# Nanobody substitutions at an interface with ribosomal protein bL9

The target was large ribosomal subunit protein bL9 from Candidatus Yanofskybacteria.

Target sequence: MKVILLQNVKGFGRIGDIKNVSDGYARNFLFPKSMAKVATDGSLKESEALQKKREASSTAEHETAEKAVVMLKDVSLQFSKKSSKTGTMFSSLTKEEIAKETSKLAGMLVDPDMLDLGEHGEHIKHTGEHMITVNLAPGISTQVKISIKSE

Starting nanobody, numbered sequentially along the chain: ELQLVESGGGLVQAGGSLTVSCAASGRTSDIVYMAWSRQAPGKERELVAGITNGGVTAYADTVKGRFTISRDNAKNTLYLQMNSLKPEDTAMYYCAANLATRGGYGVGGLYWGQGTQVTVSG

Computed backbone of the complex, before any changes:
Amino acid sequence: MKVILLQNVKGFGRIGDIKNVSDGYARNFLFPKSMAKVATDGSLKESEALQKKREASSTAEHETAEKAVVMLKDVSLQFSKKSSKTGTMFSSLTKEEIAKETSKLAGMLVDPDMLDLGEHGEHIKHTGEHMITVNLAPGISTQVKISIKSE
Amino acid sequence: ELQLVESGGGLVQAGGSLTVSCAASGRTSDIVYMAWSRQAPGKERELVAGITNGGVTAYADTVKGRFTISRDNAKNTLYLQMNSLKPEDTAMYYCAANLATRGGYGVGGLYWGQGTQVTVSG
């Protein structure tokens, strides 16, 4: 039977695709999980609308991420933290704190999971200069310098 | 609506100093980030310096140590103190701001001023 996908199905298709599937696959897997519905004469217009939204959303996301790279590229973000004389911070700088401030610069939501702090893992414990990677969208990332000064 | 008006640009000799300012008006309470960007003829616009409402500053490597960004919250005015100016700093300098949206850290949009020209001779 012909079906229209209502969501992305990994390894099979994307939202708005029209697929020929076995009746058993549709009835026992796709329909119960709301992943597809039967394609009717009206479904071509619905498929086209879903595909247009898919392409517009992906294009807008990509454009937003590229603008964010421009705002973050080749800059040093300066934080101030209390630290010992040796530069060990009393309270580490977390991915959440970095993401919060980076979002303000980038003009888009930067989630903590978009940050790669490298060897620091989930937080930075020492003052000085640190290089991180910000992954804004598939294939779109930039390196950002984090400068932490002692208060 | 948010409005940004730059001033203080002009002609200065290499090695000199200049302060540019940007007055913000309108929805200034929603500002989460303000910045200076610049565009030289034939080049892309680039970030120079920025400051968040949390006090985090950003500087392009090319200006770090020479330029200082600051904000007077009472006057809603952004400043860029430019020292040790070089001919390569010649550009149109634009004030920019990001606003918070209702419900979180989503941005309501990026706002730009009309720019102020800085020309460094020598």

All structures and binding outcomes were computed, and none was measured.

## CDR3 and the CDR2 strand

The first candidate, N98Y in the binder's CDR3, was predicted to bind far more weakly than the starting design. N98 had hydrogen-bonded to the backbone of target K104, in a helix. Tyrosine may have been too large to replace the small amide, although the variant could not be placed reliably. The starting design was retained.

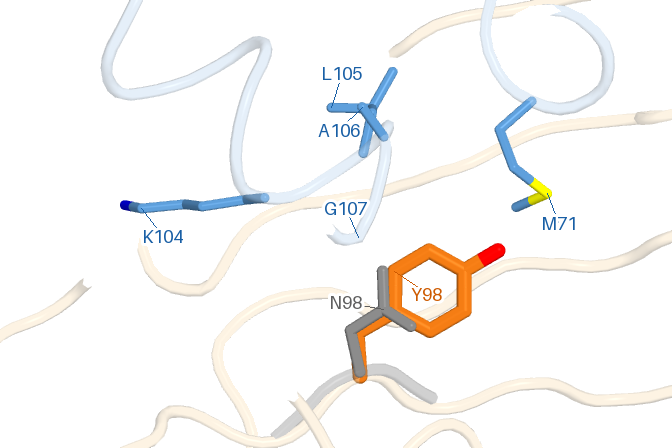
N98Y overlaid on the earlier pose, with the old side chain gray, the new one orange, and target M71, K104, L105, A106 and G107 blue. The close-ups each come from a single predicted structure, whose polar contacts are dashed; some don't hold up in repeat predictions, and the text doesn't count them.

T57L, in CDR2, produced a large predicted gain and became the best design so far. Both residues formed a backbone hydrogen bond with Q78 on a target strand, but leucine also rested against that residue. Its longer nonpolar side chain probably added buried surface to the existing strand pairing.

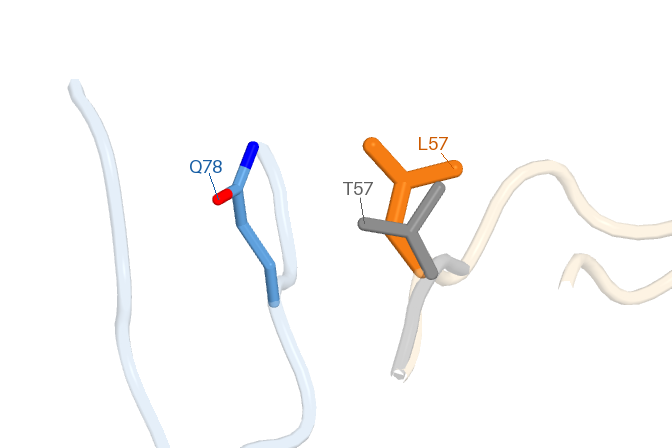
T57L beside target Q78.

Combining V56L with L57N gave a much poorer predicted binder, which was set aside. V56 had fitted against target F79 and E101, and L57 against target Q78. No dependable pose emerged, so crowding at position 56 and lost packing at 57 both remained possible causes.

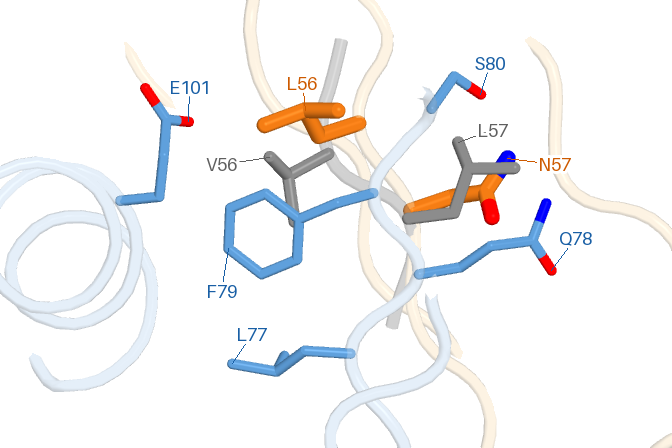
V56L and L57N overlaid on the earlier pose, with target L77, Q78, F79, S80 and E101.

## Side chains along the target helix

With Y105L in CDR3, predicted binding was essentially unchanged, and the substitution was not kept. Tyrosine had lain against target S103 and L109, whereas leucine met target S103 and K104. One set of contacts apparently served about as well as the other.

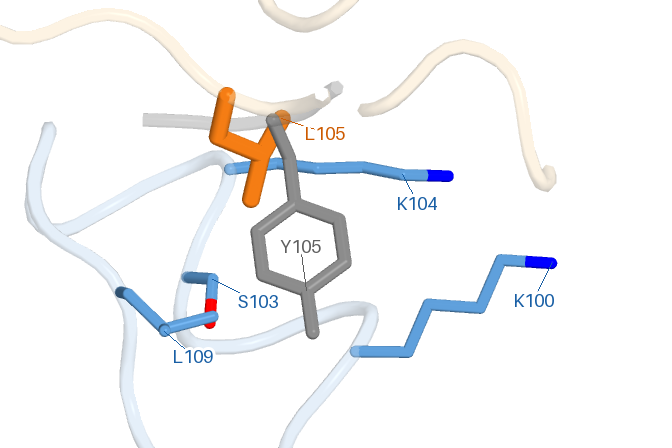
Y105L with target K100, S103, K104 and L109.

The CDR1 substitution Y33F outperformed the best design so far in silico and was carried forward with T57L. Either ring sat against target K104 and L105, and binder D61 gained a hydrogen bond to target S76 elsewhere. Removing the hydroxyl plausibly suited a surface formed by leucine and the hydrocarbon portion of lysine.

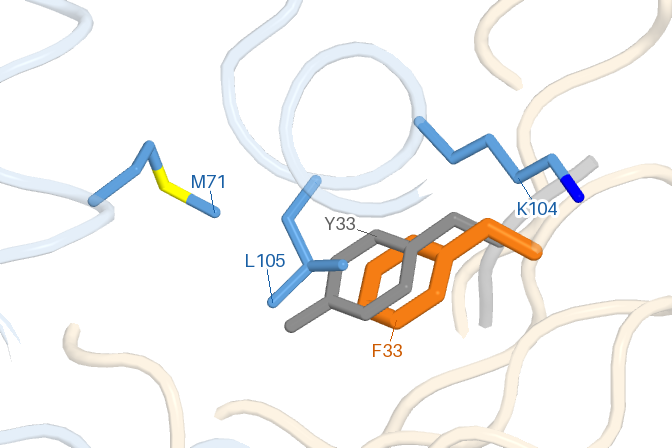
Y33F with target M71, K104 and L105.

A candidate pairing V32I with Y105L performed about as well in silico as the best design so far and was not adopted. In CDR1, isoleucine preserved valine's contact with target K104. Binder Y105 had touched target S103, while its replacement found no lasting partner, suggesting that this contact contributed little.

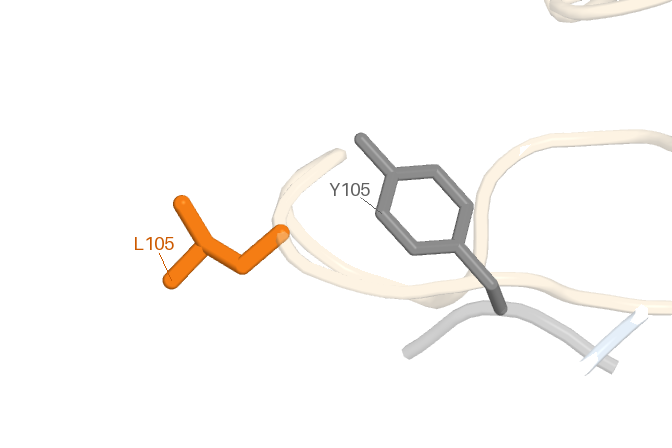
Y105L with the old binder overlaid on the new pose and no target residue near enough to draw.

## CDR2 between strand and helix

G55A, in CDR2, was expected to be a much weaker binder and was rejected. Glycine had only grazed target Q78, and alanine made no persistent contact. Binder V32 and T52 both came away from target K104, and T52 lost its hydrogen bond to target E101. New contacts appeared, including a salt bridge from binder E44 to target K73, but evidently did not compensate. Glycine may have allowed a turn geometry that held its neighbors against the helix.

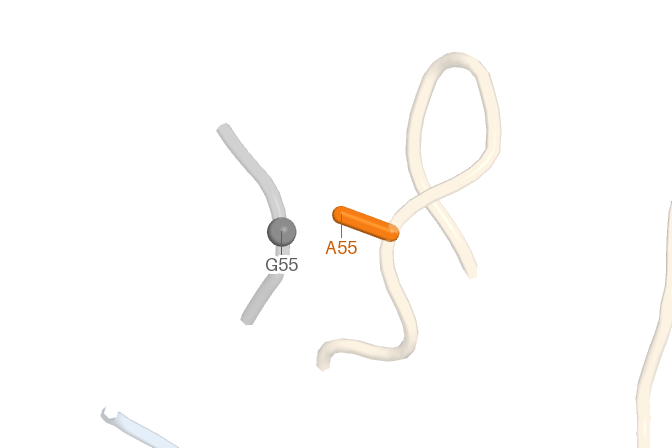
G55A, with no target residue near enough to draw.

Together, V56R and Y59E in CDR2 caused a large predicted loss and were discarded. Arginine kept valine's contacts with target F79 and E101, reached target L77 and Q78, and added a hydrogen bond to the Q78 backbone and a salt bridge to E101. E59 preserved the backbone pairing with target S76. However, the hydrogen bonds from binder T52 to target E101 and from binder D61 to target D74 disappeared. The new interactions may have displaced more useful ones, though neither substitution was tested alone.

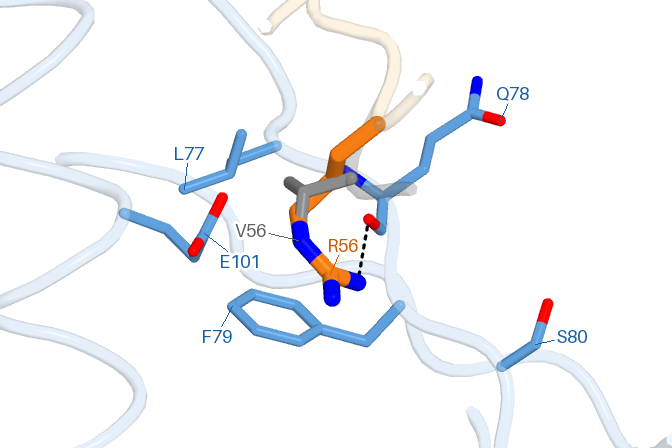
V56R with target L77, Q78, F79, S80 and E101.

The candidate carrying V32F and T52D underperformed severely in silico and was dropped. Both original residues had leaned on target K104, and T52 had hydrogen-bonded to target E101. The variant's placement was uncertain, but aspartate could have repelled that glutamate, and phenylalanine could have crowded the helix.

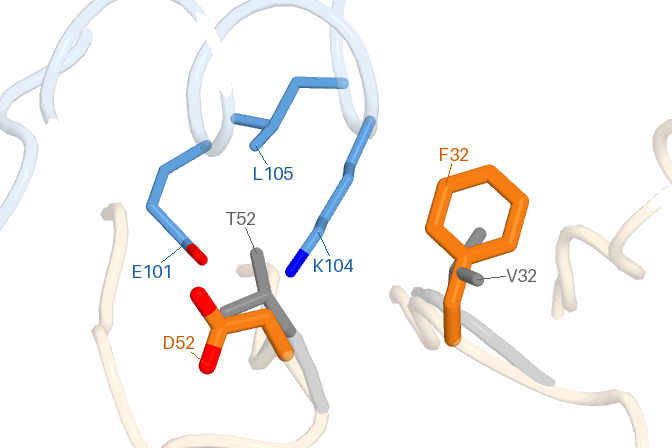
V32F and T52D overlaid on the earlier pose, with target E101, K104 and L105.

## The CDR3 periphery and the strand pairing

G109N in CDR3 made no appreciable difference to predicted binding and was not retained. Neither glycine nor asparagine engaged the target consistently, as would be expected of a position outside the binding surface.

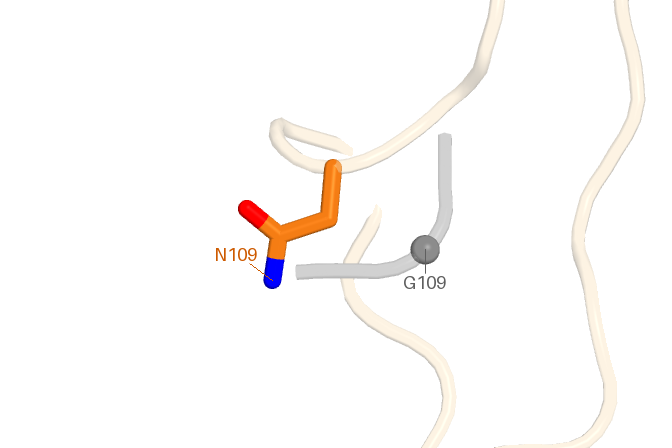
G109N with the old binder overlaid on the new pose and no target residue within drawing range.

V107S, also in CDR3, was predicted to bind about as tightly as the best design so far, which stayed in place. Valine had lacked a stable partner, and serine merely brushed G107 in a target loop. The hydrogen bond between binder D61 and target S76 was lost without evident cost.

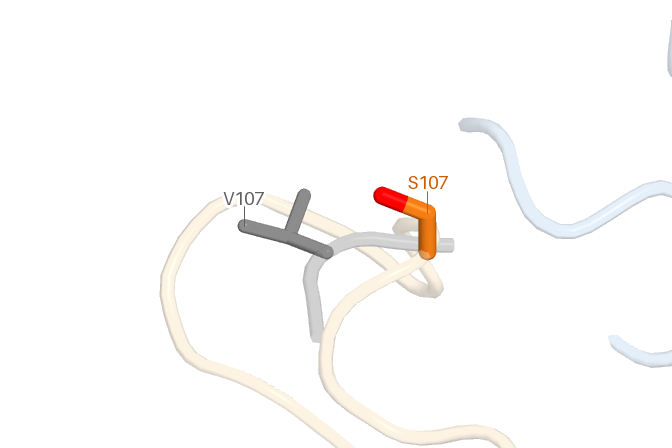
V107S with the old binder overlaid on the new pose and no target residue close enough to show.

On its own, L57N in CDR2 yielded a poorer predicted binder, so leucine stayed. Asparagine maintained the backbone hydrogen bond with target Q78 but gave up the packing against it, resembling the original threonine. Elsewhere, binder A58 met target L105, and binder D61 lost its bond to target S76. The result supported a role for leucine's nonpolar side chain beyond the backbone pairing.

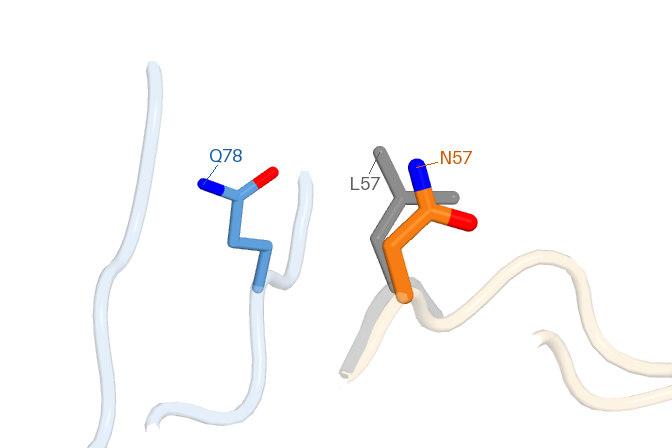
L57N beside target Q78.

When V107S was combined with L110P in CDR3, the candidate was predicted to bind more tightly and became the best design so far. S107 again skimmed target G107, and the bond from binder D61 to target S76 again disappeared. Position 110 had no sustained target contact before or after. Since V107S alone had been neutral, proline was implicated, alone or together with serine. The contacts did not explain the gain, although proline might have restrained the loop.

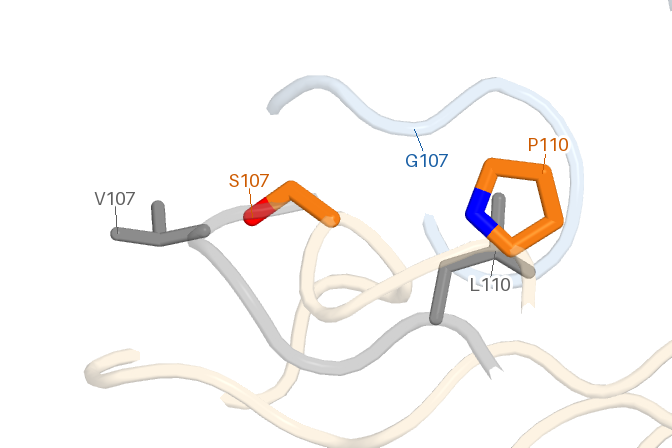
V107S and L110P with target G107.

## The surroundings of target E101, K104 and Q78

A large predicted loss followed from F33L with T52K, and neither was kept. F33 had covered target K104 and L105, while T52 had contacted K104 and hydrogen-bonded to target E101. No reliable pose was obtained. Lysine may have been too long for the site despite a charge complementary to E101, or the missing aromatic ring may have been responsible.

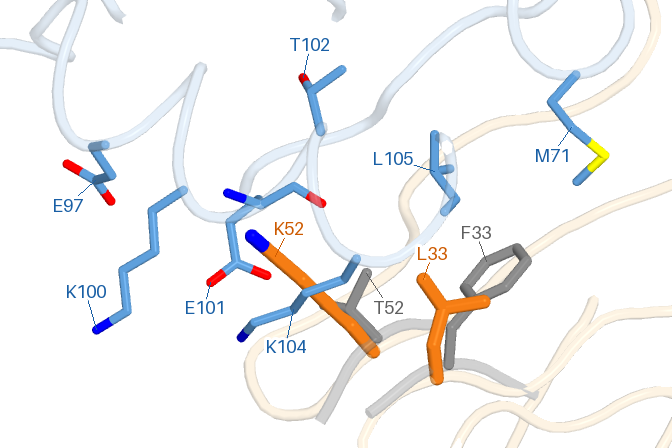
F33L and T52K overlaid on the earlier pose, with target M71, E97, K100, E101, T102, K104 and L105.

V32I with G54S left predicted affinity roughly where it had been, and the pair was not adopted. Isoleucine again preserved the contact with target K104. In CDR2, G54 had only lightly touched target E101 and K104, whereas serine hydrogen-bonded to E101. That bond may have done little more than replace bonds to water.

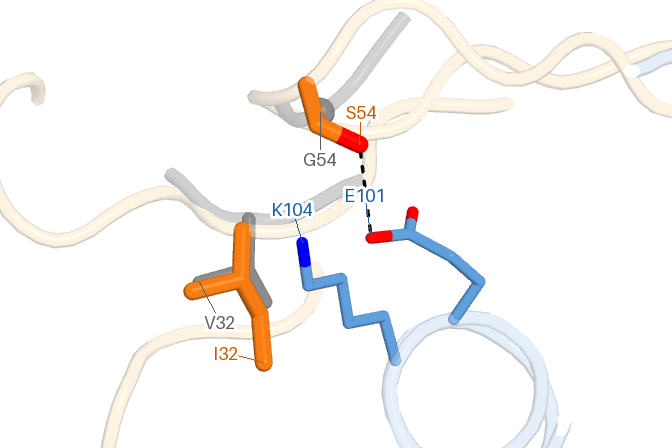
G54S and V32I with target E101 and K104.

The combination of N53Y in CDR2 and G106L in CDR3 was expected to bind far more weakly and was rejected. Tyrosine forfeited the hydrogen bond from N53 to target K104 and formed no lasting replacement. Leucine settled against target G107, where glycine had grazed target S103, K104 and G107. Either the missing polar bond or the added bulk could have accounted for the loss.

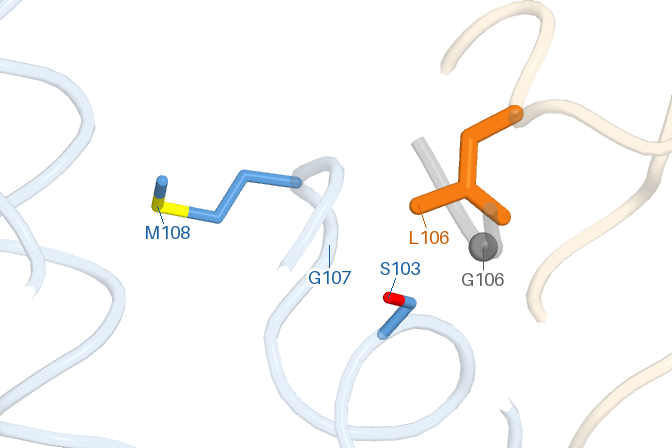
G106L with the old binder overlaid on the new pose, showing target S103, G107 and M108.

Introducing L57V and S107R gave a candidate that underperformed in silico and was not carried forward. Valine kept the backbone bond to target Q78 but lost the packing, and arginine lost serine's faint contact with target G107. Valine was probably too short, consistent with threonine and asparagine at this position, although a cost from arginine could not be excluded.

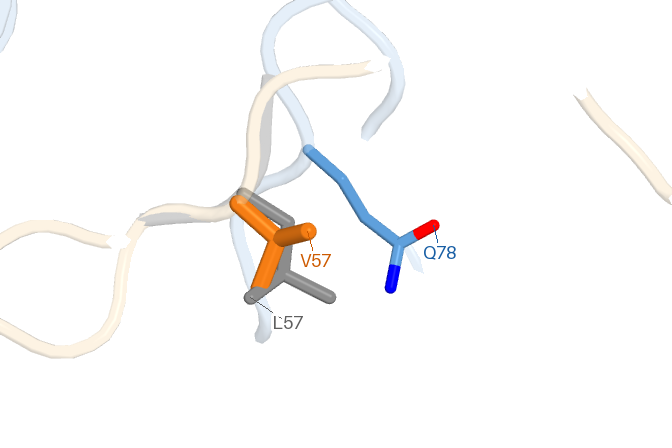
L57V beside target Q78.

N53D with G54A, both in CDR2, brought neither a predicted gain nor a loss, leaving the best design so far unchanged. Aspartate replaced the hydrogen bond to target K104 with a salt bridge, but also placed a negative charge near target E101, so attraction and repulsion may have cancelled. Alanine, like glycine, made only glancing contact with those two residues.

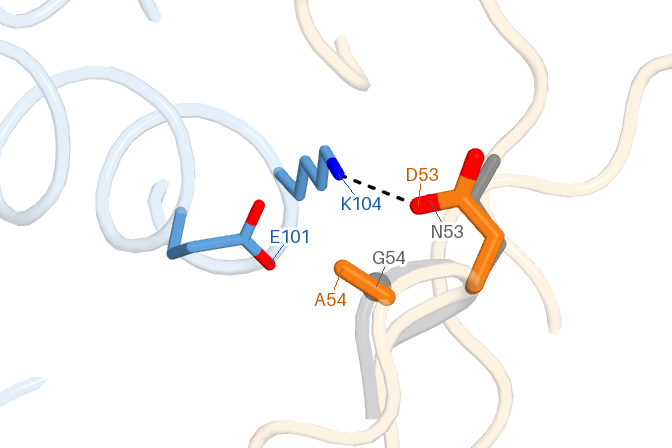
N53D and G54A with target E101 and K104.

## What the target wanted from a binder

The best design overall carried Y33F, T57L, V107S and L110P. It was predicted to bind far more tightly than the starting nanobody, with a confidently modelled interface.

Final sequence: ELQLVESGGGLVQAGGSLTVSCAASGRTSDIVFMAWSRQAPGKERELVAGITNGGVLAYADTVKGRFTISRDNAKNTLYLQMNSLKPEDTAMYYCAANLATRGGYGSGGPYWGQGTQVTVSG

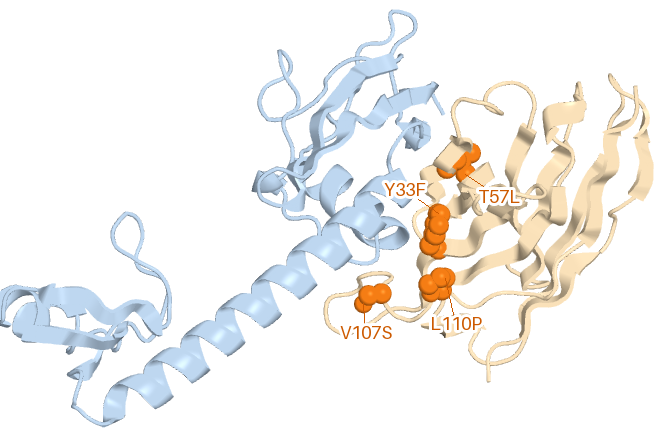
The final complex, with the target pale blue, the binder pale orange and side chains differing from the start shown as orange spheres.

Along the target strand and adjoining loop, the modelled interface rested on backbone bonds from binder L57, Y59 and D61 to target Q78, S76 and D74, respectively. Framework residues D61 and K64 added salt bridges to target K145 and E129, and binder L47 lay against target M71 and V75. The predictions favored leucine at binder position 57, where the alternatives tried failed to pack against Q78.

At the target helix, they favored phenylalanine over tyrosine at binder position 33, against target K104 and L105, and tolerated valine or isoleucine at 32. They also supported keeping compact polar groups: T52 for target E101, and N98 with asparagine or aspartate at 53 for target K104. Binder positions 54, 105 and 109 tolerated the replacements tried, and P110 was favored alongside S107.

The predictions argued for preserving G55 and against adding bulk at binder positions 53, 56, 98 and 106 or charge at 52, although only the substitutions at 55 and 98 were tested singly. Overall, they favored well-fitted nonpolar packing around the existing hydrogen bonds over additional charged or polar contacts.